# Pairing a minibinder with an exposed strand of BGP10_16075

The edge of a β-strand offers backbone amides and carbonyls that water already satisfies. A binder must replace that water with well-aligned hydrogen bonds while accommodating the charged and nonpolar side chains alongside. This is the problem posed by the UPF0125 protein BGP10_16075, from an unclassified Rhodanobacter. All structures and binding effects described here are computed, and none is measured.

Target sequence, possibly one domain of the protein: MAEPVIAVQVVYAGVHDVQRAEVCLPAGSTALQAVEAAGMLAQLPAEAAVPLQLGIHSRRIDGNHVLRDGDRVEIYRPLRLDPMASRRRRAGRG

Starting binder, 86 residues: MTWEIEGGPEEIAERFMRYLVRQFRRRGVVAVVEEEPRGSPGSPKLRIRTSSPRAVRRALRRAPRRFREIYREDIRRLLERLEREQ

Co-folded model of the target and the binder:
Amino acid sequence: MAEPVIAVQVVYAGVHDVQRAEVCLPAGSTALQAVEAAGMLAQLPAEAAVPLQLGIHSRRIDGNHVLRDGDRVEIYRPLRLDPMASRRRRAGRG
Amino acid sequence: MTWEIEGGPEEIAERFMRYLVRQFRRRGVVAVVEEEPRGSPGSPKLRIRTSSPRAVRRALRRAPRRFREIYREDIRRLLERLEREQ
């Protein structure tokens, strides 16, 4: 029997562009594996690559999420923290 | 192995990428098709990465007319390379 393969999309919507890849991977592959296979980590700004924030169909997932054929893995751009908001956050809570 | 295709409007490139990866899926082939960010000097690029040059050749030879018309020269060039690398 042939090993099953799934086809997924990996998308990153940057400030000035959208980066897209289509990836065929073995069934059982994870979201992180798809992102790594897509080669997008080298093209992301550091703030989007660490930590990597991922979603599928409007739901947050982690990199260990097992993919299904047709999934669209979205890499979220973190909002830049307002310097004033960052000071309040770090000063106020543990 | 990596194969590059230069040129093409952005919306057509998205559809072509989807076509390519669906052909690879049908054949059980592990592959990546990615789009280079725009703004480079020269033509926009699509990259195909896979260990199956036969699957790439098949997908390019069977491409629907709308893709062949836009990517005609790139497809010709890649098919010639694929024959030499065989």
């Amino acid at each position: 029997m042939a090993e099953p393969v799934i086809a997924v999309q990996v998308v990153y919507a940057g400030v000035h562009d959208v980066q897209r890849a289509e990836v065929c991977l073995p069934a059982g592959s994870t979201a992180l594996q798809a992102v790594e296979a897509a080669g997008m980590l080298a093209q992301l700004p550091a703030e989007a690559a660490v930590p990597l924030q991922l979603g599928i169909h409007s739901r947050r997932i982690d990199g260990n999420h097992v993919l299904r054929d047709g999934d669209r893995v979205e890499i979220y751009r973190p909002l830049r923290l307002d310097p004033m908001a960052s000071r309040r956050r770090r000063a106020g809570r543990g | 192995m990596t194969w590059e295709i230069e040129g093409g409007p952005e919306e057509i490139a998205e559809r072509f990428m989807r076509y390519l990866v669906r052909q690879f899926r049908r054949r059980g082939v592990v592959a990546v098709v990615e789009e280079e960010p725009r703004g480079s000097p020269g033509s926009p690029k699509l990259r195909i990465r896979t260990s199956s040059p036969r699957a790439v050749r098949r997908a390019l030879r069977r491409a629907p007319r709308r893709f062949r018309e836009i990517y005609r020269e790139d497809i010709r060039r890649l098919l010639e390379r694929l024959e030499r690398e065989q």

The binder's second strand pairs with the target's, joining binder Ala31, Val33 and Glu35 to target Cys24, Glu22 and Arg20 through backbone hydrogen bonds. From the binder's first helix, Glu10 and Glu14 form salt bridges with target Arg20, and Arg25 with target Asp69.

Each design is built on, and compared with, the incumbent: the best design so far. Residues belong to the binder unless assigned to the target.

## p.Phe24Leu and p.Gly28Asn

With these substitutions, predicted binding is much weaker. Helical Phe24 originally grazes target Cys24, and loop residue Gly28 grazes target Val5. The variant has no reliable docked structure. Such light contacts hardly explain the loss, though either residue might support the binder's own shape.

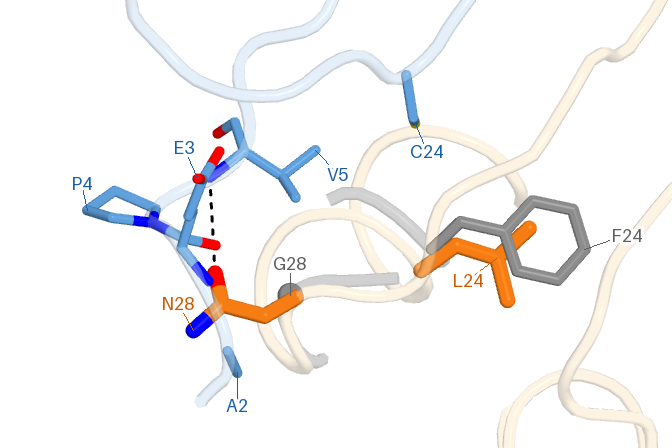
Close-up of p.Gly28Asn and p.Phe24Leu near target Val5 and Cys24, with old side chains gray, new ones orange and target residues blue. Only one of the repeated predictions is pictured each time, with dashes for its possible hydrogen bonds; some don't hold up in repeat predictions, and the text doesn't count them.

## p.Glu34Ile

This design underperforms in silico. On the pairing strand, Glu34 rests against target Ala21, and isoleucine does the same. A β-branched side chain generally suits a strand, and the contacts leave the decline unexplained.

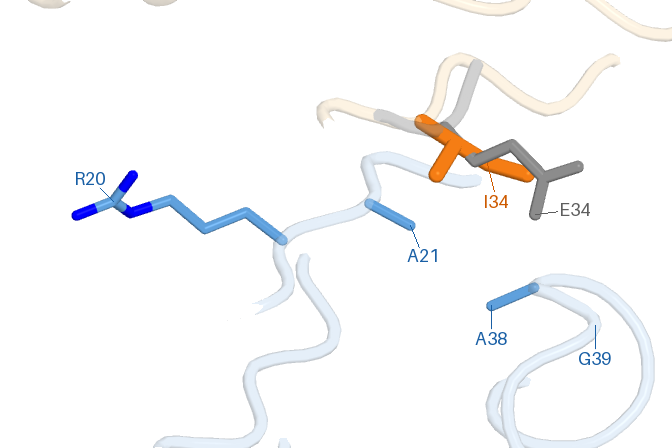
The p.Glu34Ile substitution beside target Arg20, Ala21 and Ala38.

## p.Gly39Glu and p.Arg84Glu

The pair comes out about level in the prediction, and the incumbent stays. Position 39 in a loop and position 84 in the third helix make no lasting target contact before or after, which probably explains why the added negative charge is tolerated.

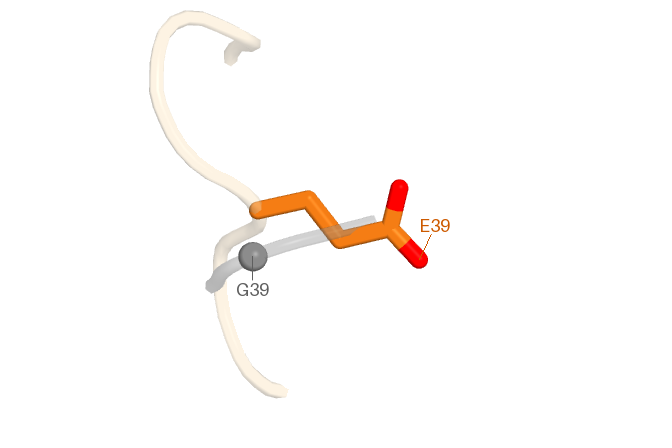
The p.Gly39Glu site, with the old binder overlaid on the new pose and no target residue close enough to draw.

## p.Arg25Asn and p.Pro37Leu

The result is a far poorer predicted binder. In the incumbent, Arg25 lies against target Ala7 and pairs with target Asp69, while loop residue Pro37 touches target Gln19. The variant cannot be placed with confidence. Short, neutral asparagine cannot form that salt bridge, a plausible cause that this pair does not isolate.

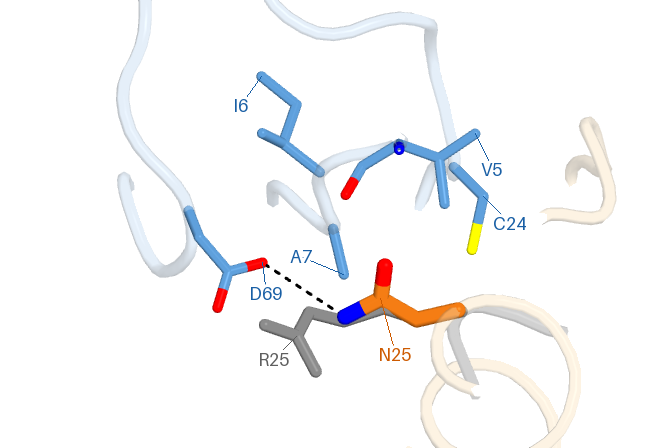
The p.Arg25Asn substitution near target Ala7 and Asp69.

## p.Val30Pro

Predicted binding is much weaker here. Val30, in the loop entering the pairing strand, sits against target Pro26; with proline, no dependable pose emerges. Its ring restricts the backbone and removes an amide hydrogen, which may disturb the approach to the strand.

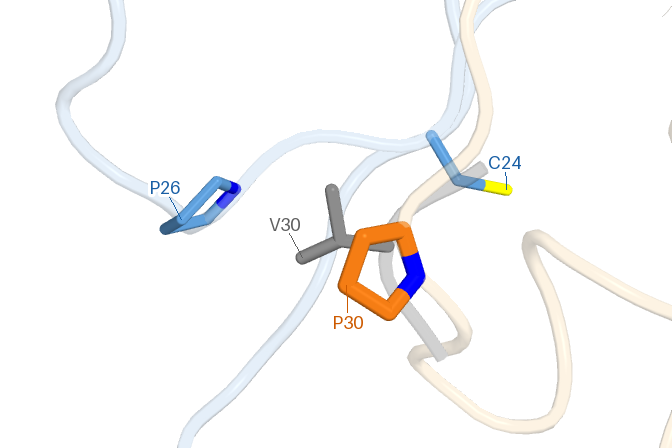
The p.Val30Pro variant overlaid on the earlier pose, beside target Cys24 and Pro26.

## p.Val30Ile and p.Pro37Leu

This combination comes out ahead in the prediction and becomes the incumbent. Ile30 keeps valine's contact with target Pro26 and also reaches target Leu25. Leu37 gives up proline's contact with target Gln19 and only brushes target Asp17. Broader nonpolar packing at position 30 is the likelier benefit, though neither substitution is tested alone.

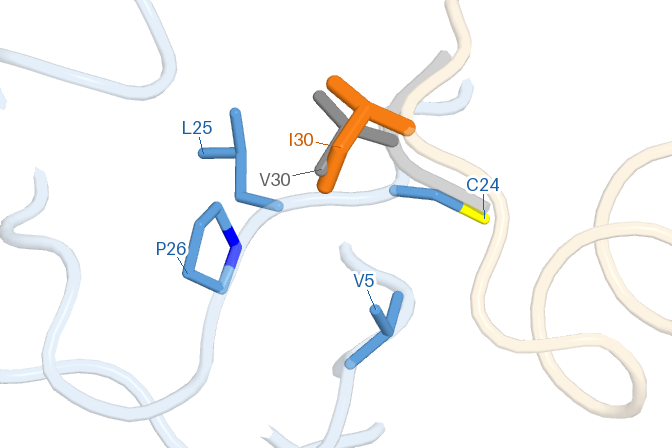
The p.Val30Ile substitution beside target Leu25 and Pro26.

## p.Glu34Ile with Ile30 and Leu37 in place

On the new incumbent, this substitution underperforms badly in silico. Both side chains contact target Ala21, but the salt bridge from Glu10 to target Arg20 disappears. That distant loss suggests a shift in how the binder sits.

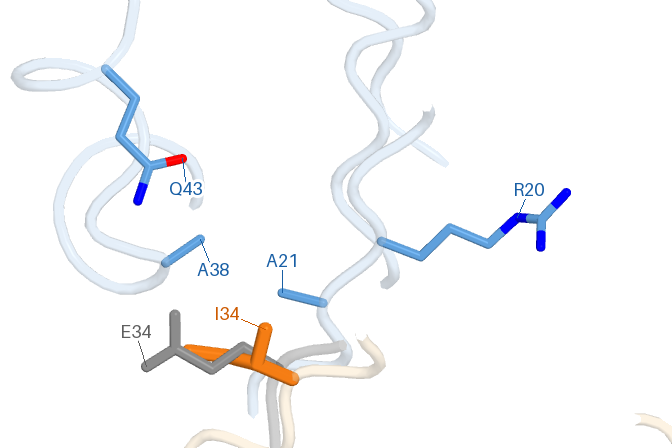
The p.Glu34Ile substitution near target Arg20, Ala21 and Gln43.

## p.Ala31Leu and p.Glu34Ile

Together these come out far behind in the prediction. The incumbent has Ala31 bonded to the backbone of target Cys24 and Glu34 against target Ala21; the variant has no trustworthy pose. Since p.Glu34Ile alone is already costly in this background, leucine's share is unclear.

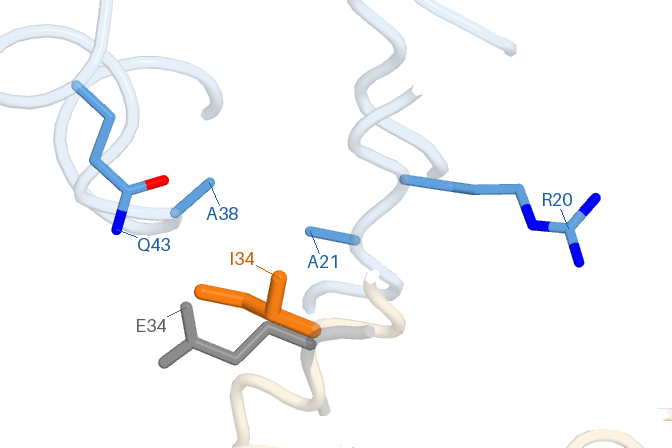
The p.Glu34Ile site in the double variant, near target Arg20 and Ala21.

## p.Ala31Leu and p.Ser43Ala

This design is a much poorer predicted binder. Its placement is too uncertain to show whether the backbone bond to target Cys24 survives. Loop residue Ser43 has no persistent target contact to lose, so suspicion falls on Leu31, although an effect on the binder's fold remains possible.

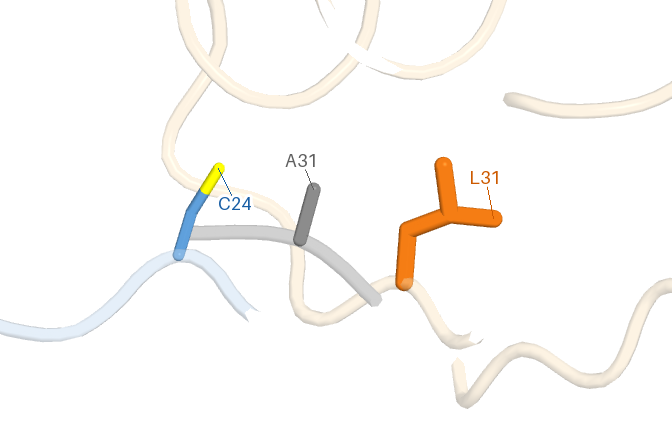
The p.Ala31Leu substitution beside target Cys24.

## p.Val21Ala

Predicted binding is stronger, and this design takes over as incumbent. In the first helix, Val21 presses against target Ala7, Glu22 and Cys24; alanine retains only the Glu22 contact. The smaller side chain may let the helix settle more comfortably against the target, and alanine also favors helices more than valine does. More contact is not always a better fit.

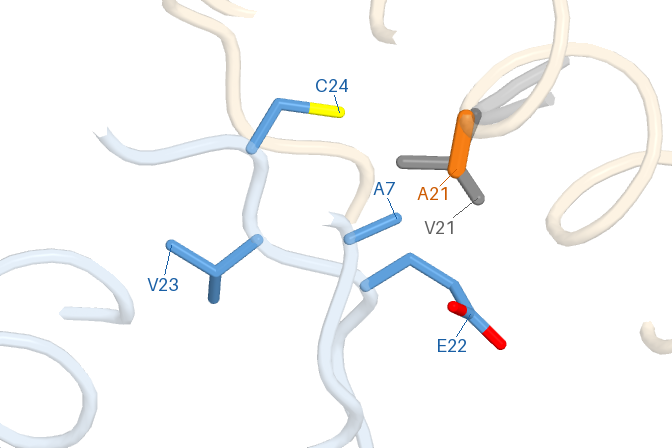
The p.Val21Ala substitution facing target Ala7, Glu22 and Cys24.

## p.Ile30Pro and p.Ala31Tyr

The pair falls far behind in the prediction. Pro30 abandons isoleucine's packing with target Leu25 and Pro26 and merely skims target Cys24. Tyr31 keeps the backbone bond to target Cys24, lies along target residues 22–24 and hydrogen-bonds to target Glu22.

Elsewhere, Glu34 gains a hydrogen bond to target Gln43, and Leu37 a backbone bond to target Val18. However, Arg25 loses target Val5 and Ile6, and Glu36 approaches the like-charged target Asp17. The lost packing and possible repulsion apparently outweigh the new bonds.

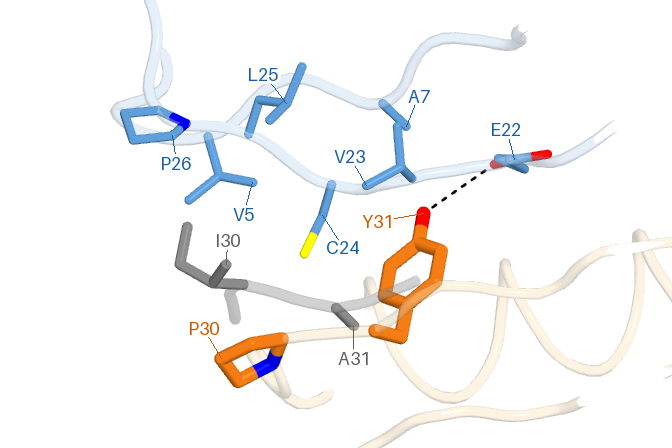
The p.Ala31Tyr and p.Ile30Pro substitutions along target Glu22, Val23, Cys24, Leu25 and Pro26.

## p.Ala21Leu and p.Val33Met

These substitutions give much weaker predicted binding. Binder Ala21 and Val33 both meet target Glu22, through packing and a backbone bond respectively, but the variant finds no convincing pose. Leucine may crowd a position where trimming helps, or methionine may support the strand less well than valine.

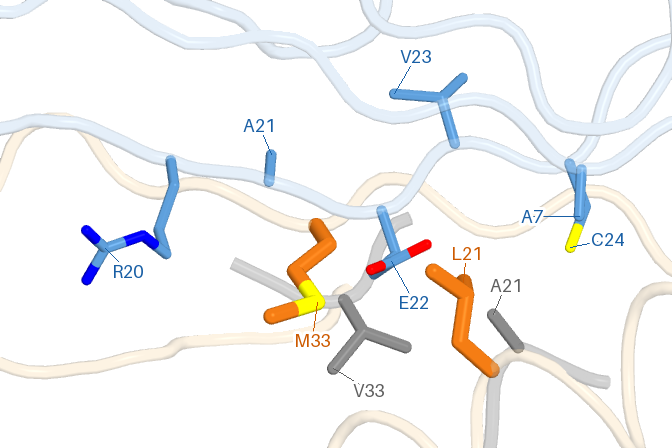
The p.Ala21Leu and p.Val33Met variant overlaid on the earlier pose, near target Ala7, Glu22 and Cys24.

## p.Glu35Ala and p.Leu37Arg

This design performs about as well as the incumbent in silico and is not retained. Ala35 loses glutamate's salt bridge with target Arg20 but preserves the backbone bond. Arg37, like leucine, only brushes target Asp17 and Val18. Glu14 gains packing against target Arg20, perhaps compensating for the missing bridge.

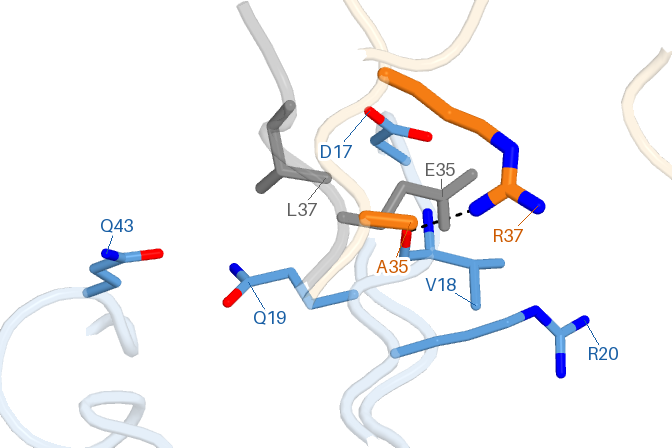
The p.Leu37Arg and p.Glu35Ala substitutions near target Asp17, Val18 and Arg20.

## p.Arg18Asp and p.Glu34Asp

Predicted binding is essentially unchanged, so the incumbent stands. Helical Arg18 grazes target Glu22, and aspartate puts a like charge near it. Asp34 settles against target Ala21, where glutamate only skims target Arg20, Ala21 and Ala38. Glu35 loses its backbone bond and salt bridge to target Arg20. The contacts do not explain why this costs so little.

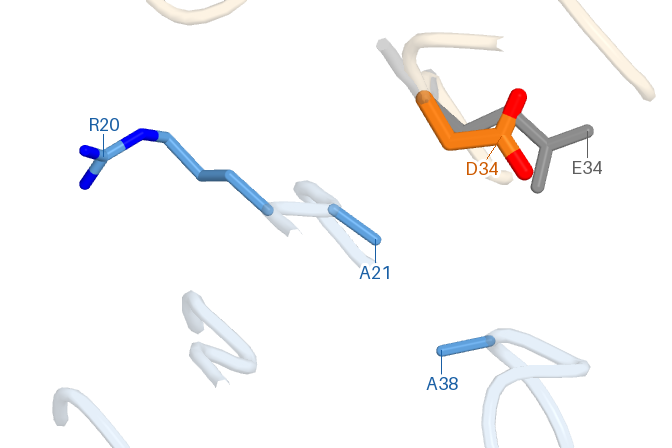
The p.Glu34Asp substitution near target Arg20, Ala21 and Ala38.

## p.Ala21Asp and p.Arg25Pro

In silico, this pair underperforms severely. The incumbent's Ala21 touches target Glu22, while Arg25 spans target Val5, Ile6 and Ala7 and bridges to target Asp69. The variant yields no credible complex. Aspartate could repel target Glu22, and proline both removes the positive charge and tends to break helices; either might suffice.

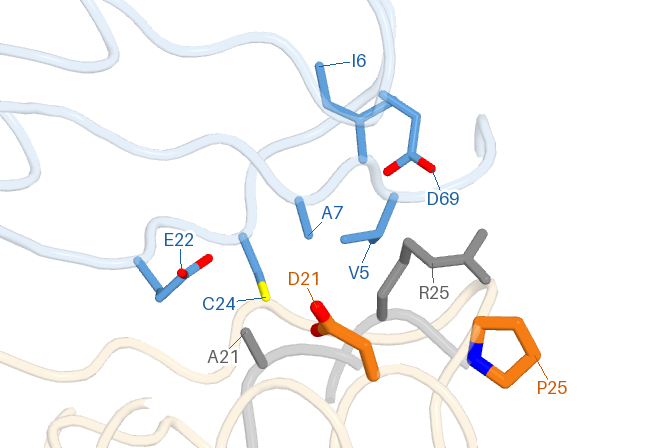
The p.Arg25Pro and p.Ala21Asp variant overlaid on the earlier pose, near target Val5, Ile6, Ala7, Glu22 and Asp69.

## p.Glu34Ile and p.Leu37Asn

The outcome is a better predicted binder, which becomes the incumbent. Ile34 makes the same glancing contacts as glutamate, with target Arg20, Ala21 and Ala38. Asn37 loses leucine's light touch on target Asp17 and Val18. Neighboring Arg38 gains a backbone hydrogen bond to target Val18, despite approaching the like-charged target Arg20.

Extended backbone pairing may explain the gain. Ile34 fares poorly in earlier backgrounds, so its effect seems to depend on context, perhaps on binder Asn37 or Ala21.

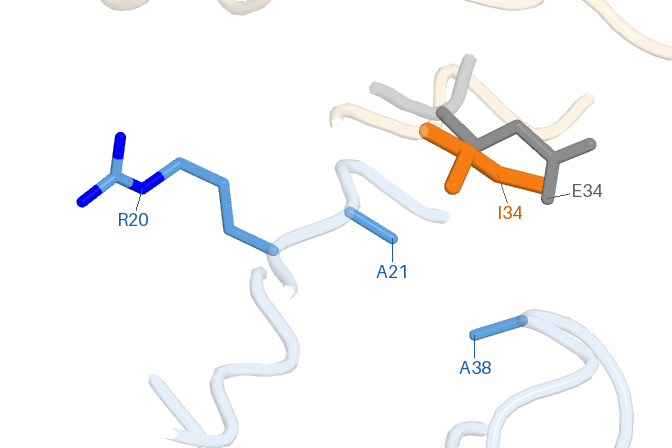
The p.Glu34Ile substitution alongside target Arg20, Ala21 and Ala38.

## p.Ile30Pro and p.Glu36Leu

This design comes out behind in the prediction. Pro30 again trades packing with target Leu25 and Pro26 for a faint contact with target Cys24. On the strand, Leu36 loses glutamate's marginal contact with target Gln43. Ile34 moves against target Ala21, but Arg38 loses its backbone bond to target Val18. Both ends of the pairing appear to loosen.

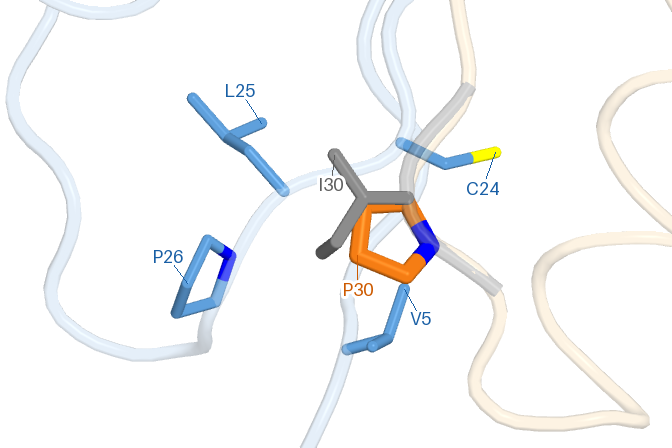
The p.Ile30Pro substitution near target Cys24, Leu25 and Pro26.

## p.Val29Met

With methionine here, predicted binding is much weaker. Either side chain at this loop position only grazes target Val5 and Cys24. Farther away, Arg18 gains a salt bridge with target Glu22, but Glu35 stops packing against target Arg20, and Arg38 leaves that arginine and loses its backbone bond to target Val18. Valine may help hold the loop in a shape that aligns the strand.

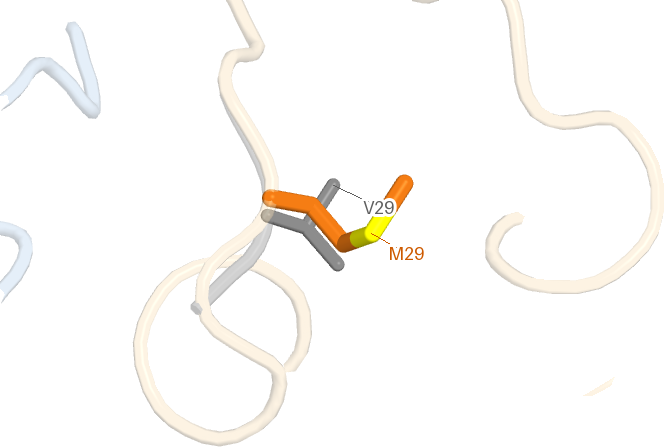
The p.Val29Met site, with no target residue close enough to draw.

## The final design and what the target favors

The best design overall carries p.Val21Ala, p.Val30Ile, p.Glu34Ile and p.Pro37Asn, the last by way of leucine. It is a far better predicted binder than the start, with a confidently modelled interface.

Final sequence: MTWEIEGGPEEIAERFMRYLARQFRRRGVIAVVIEENRGSPGSPKLRIRTSSPRAVRRALRRAPRRFREIYREDIRRLLERLEREQ

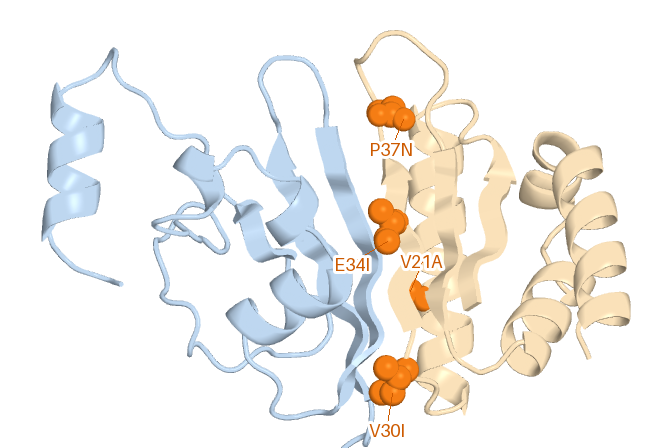
The whole final complex, with the target pale blue, the binder pale orange and side chains that differ from the start as orange spheres.

The predictions favor extended backbone pairing, from binder positions 31, 33, 35 and 38 to target Cys24, Glu22, Arg20 and Val18. Nonpolar side chains accompany it: Ile30 covers target Leu25 and Pro26, Val32 meets target Val23, and Met17 lies across target residues 20–22. Small alanine is preferred to valine at binder position 21.

Complementary charges flank this core. Arg25 pairs with target Asp69 while packing along target residues 5–7. Glu10 and Glu35 pair with target Arg20, although the Glu35 side chain appears replaceable. Arg49 hydrogen-bonds to the backbone of target Ala37. Ile34 is favored only in the design that also has binder Asn37 and Ala21.

The predictions argue against proline at position 30 and methionine at 29. Less certainly, because these changes come only in pairs, they discourage replacing Arg25, putting leucine or aspartate at 21, and enlarging Ala31. Overall, they favor side chains that fit closely while leaving the paired strands aligned.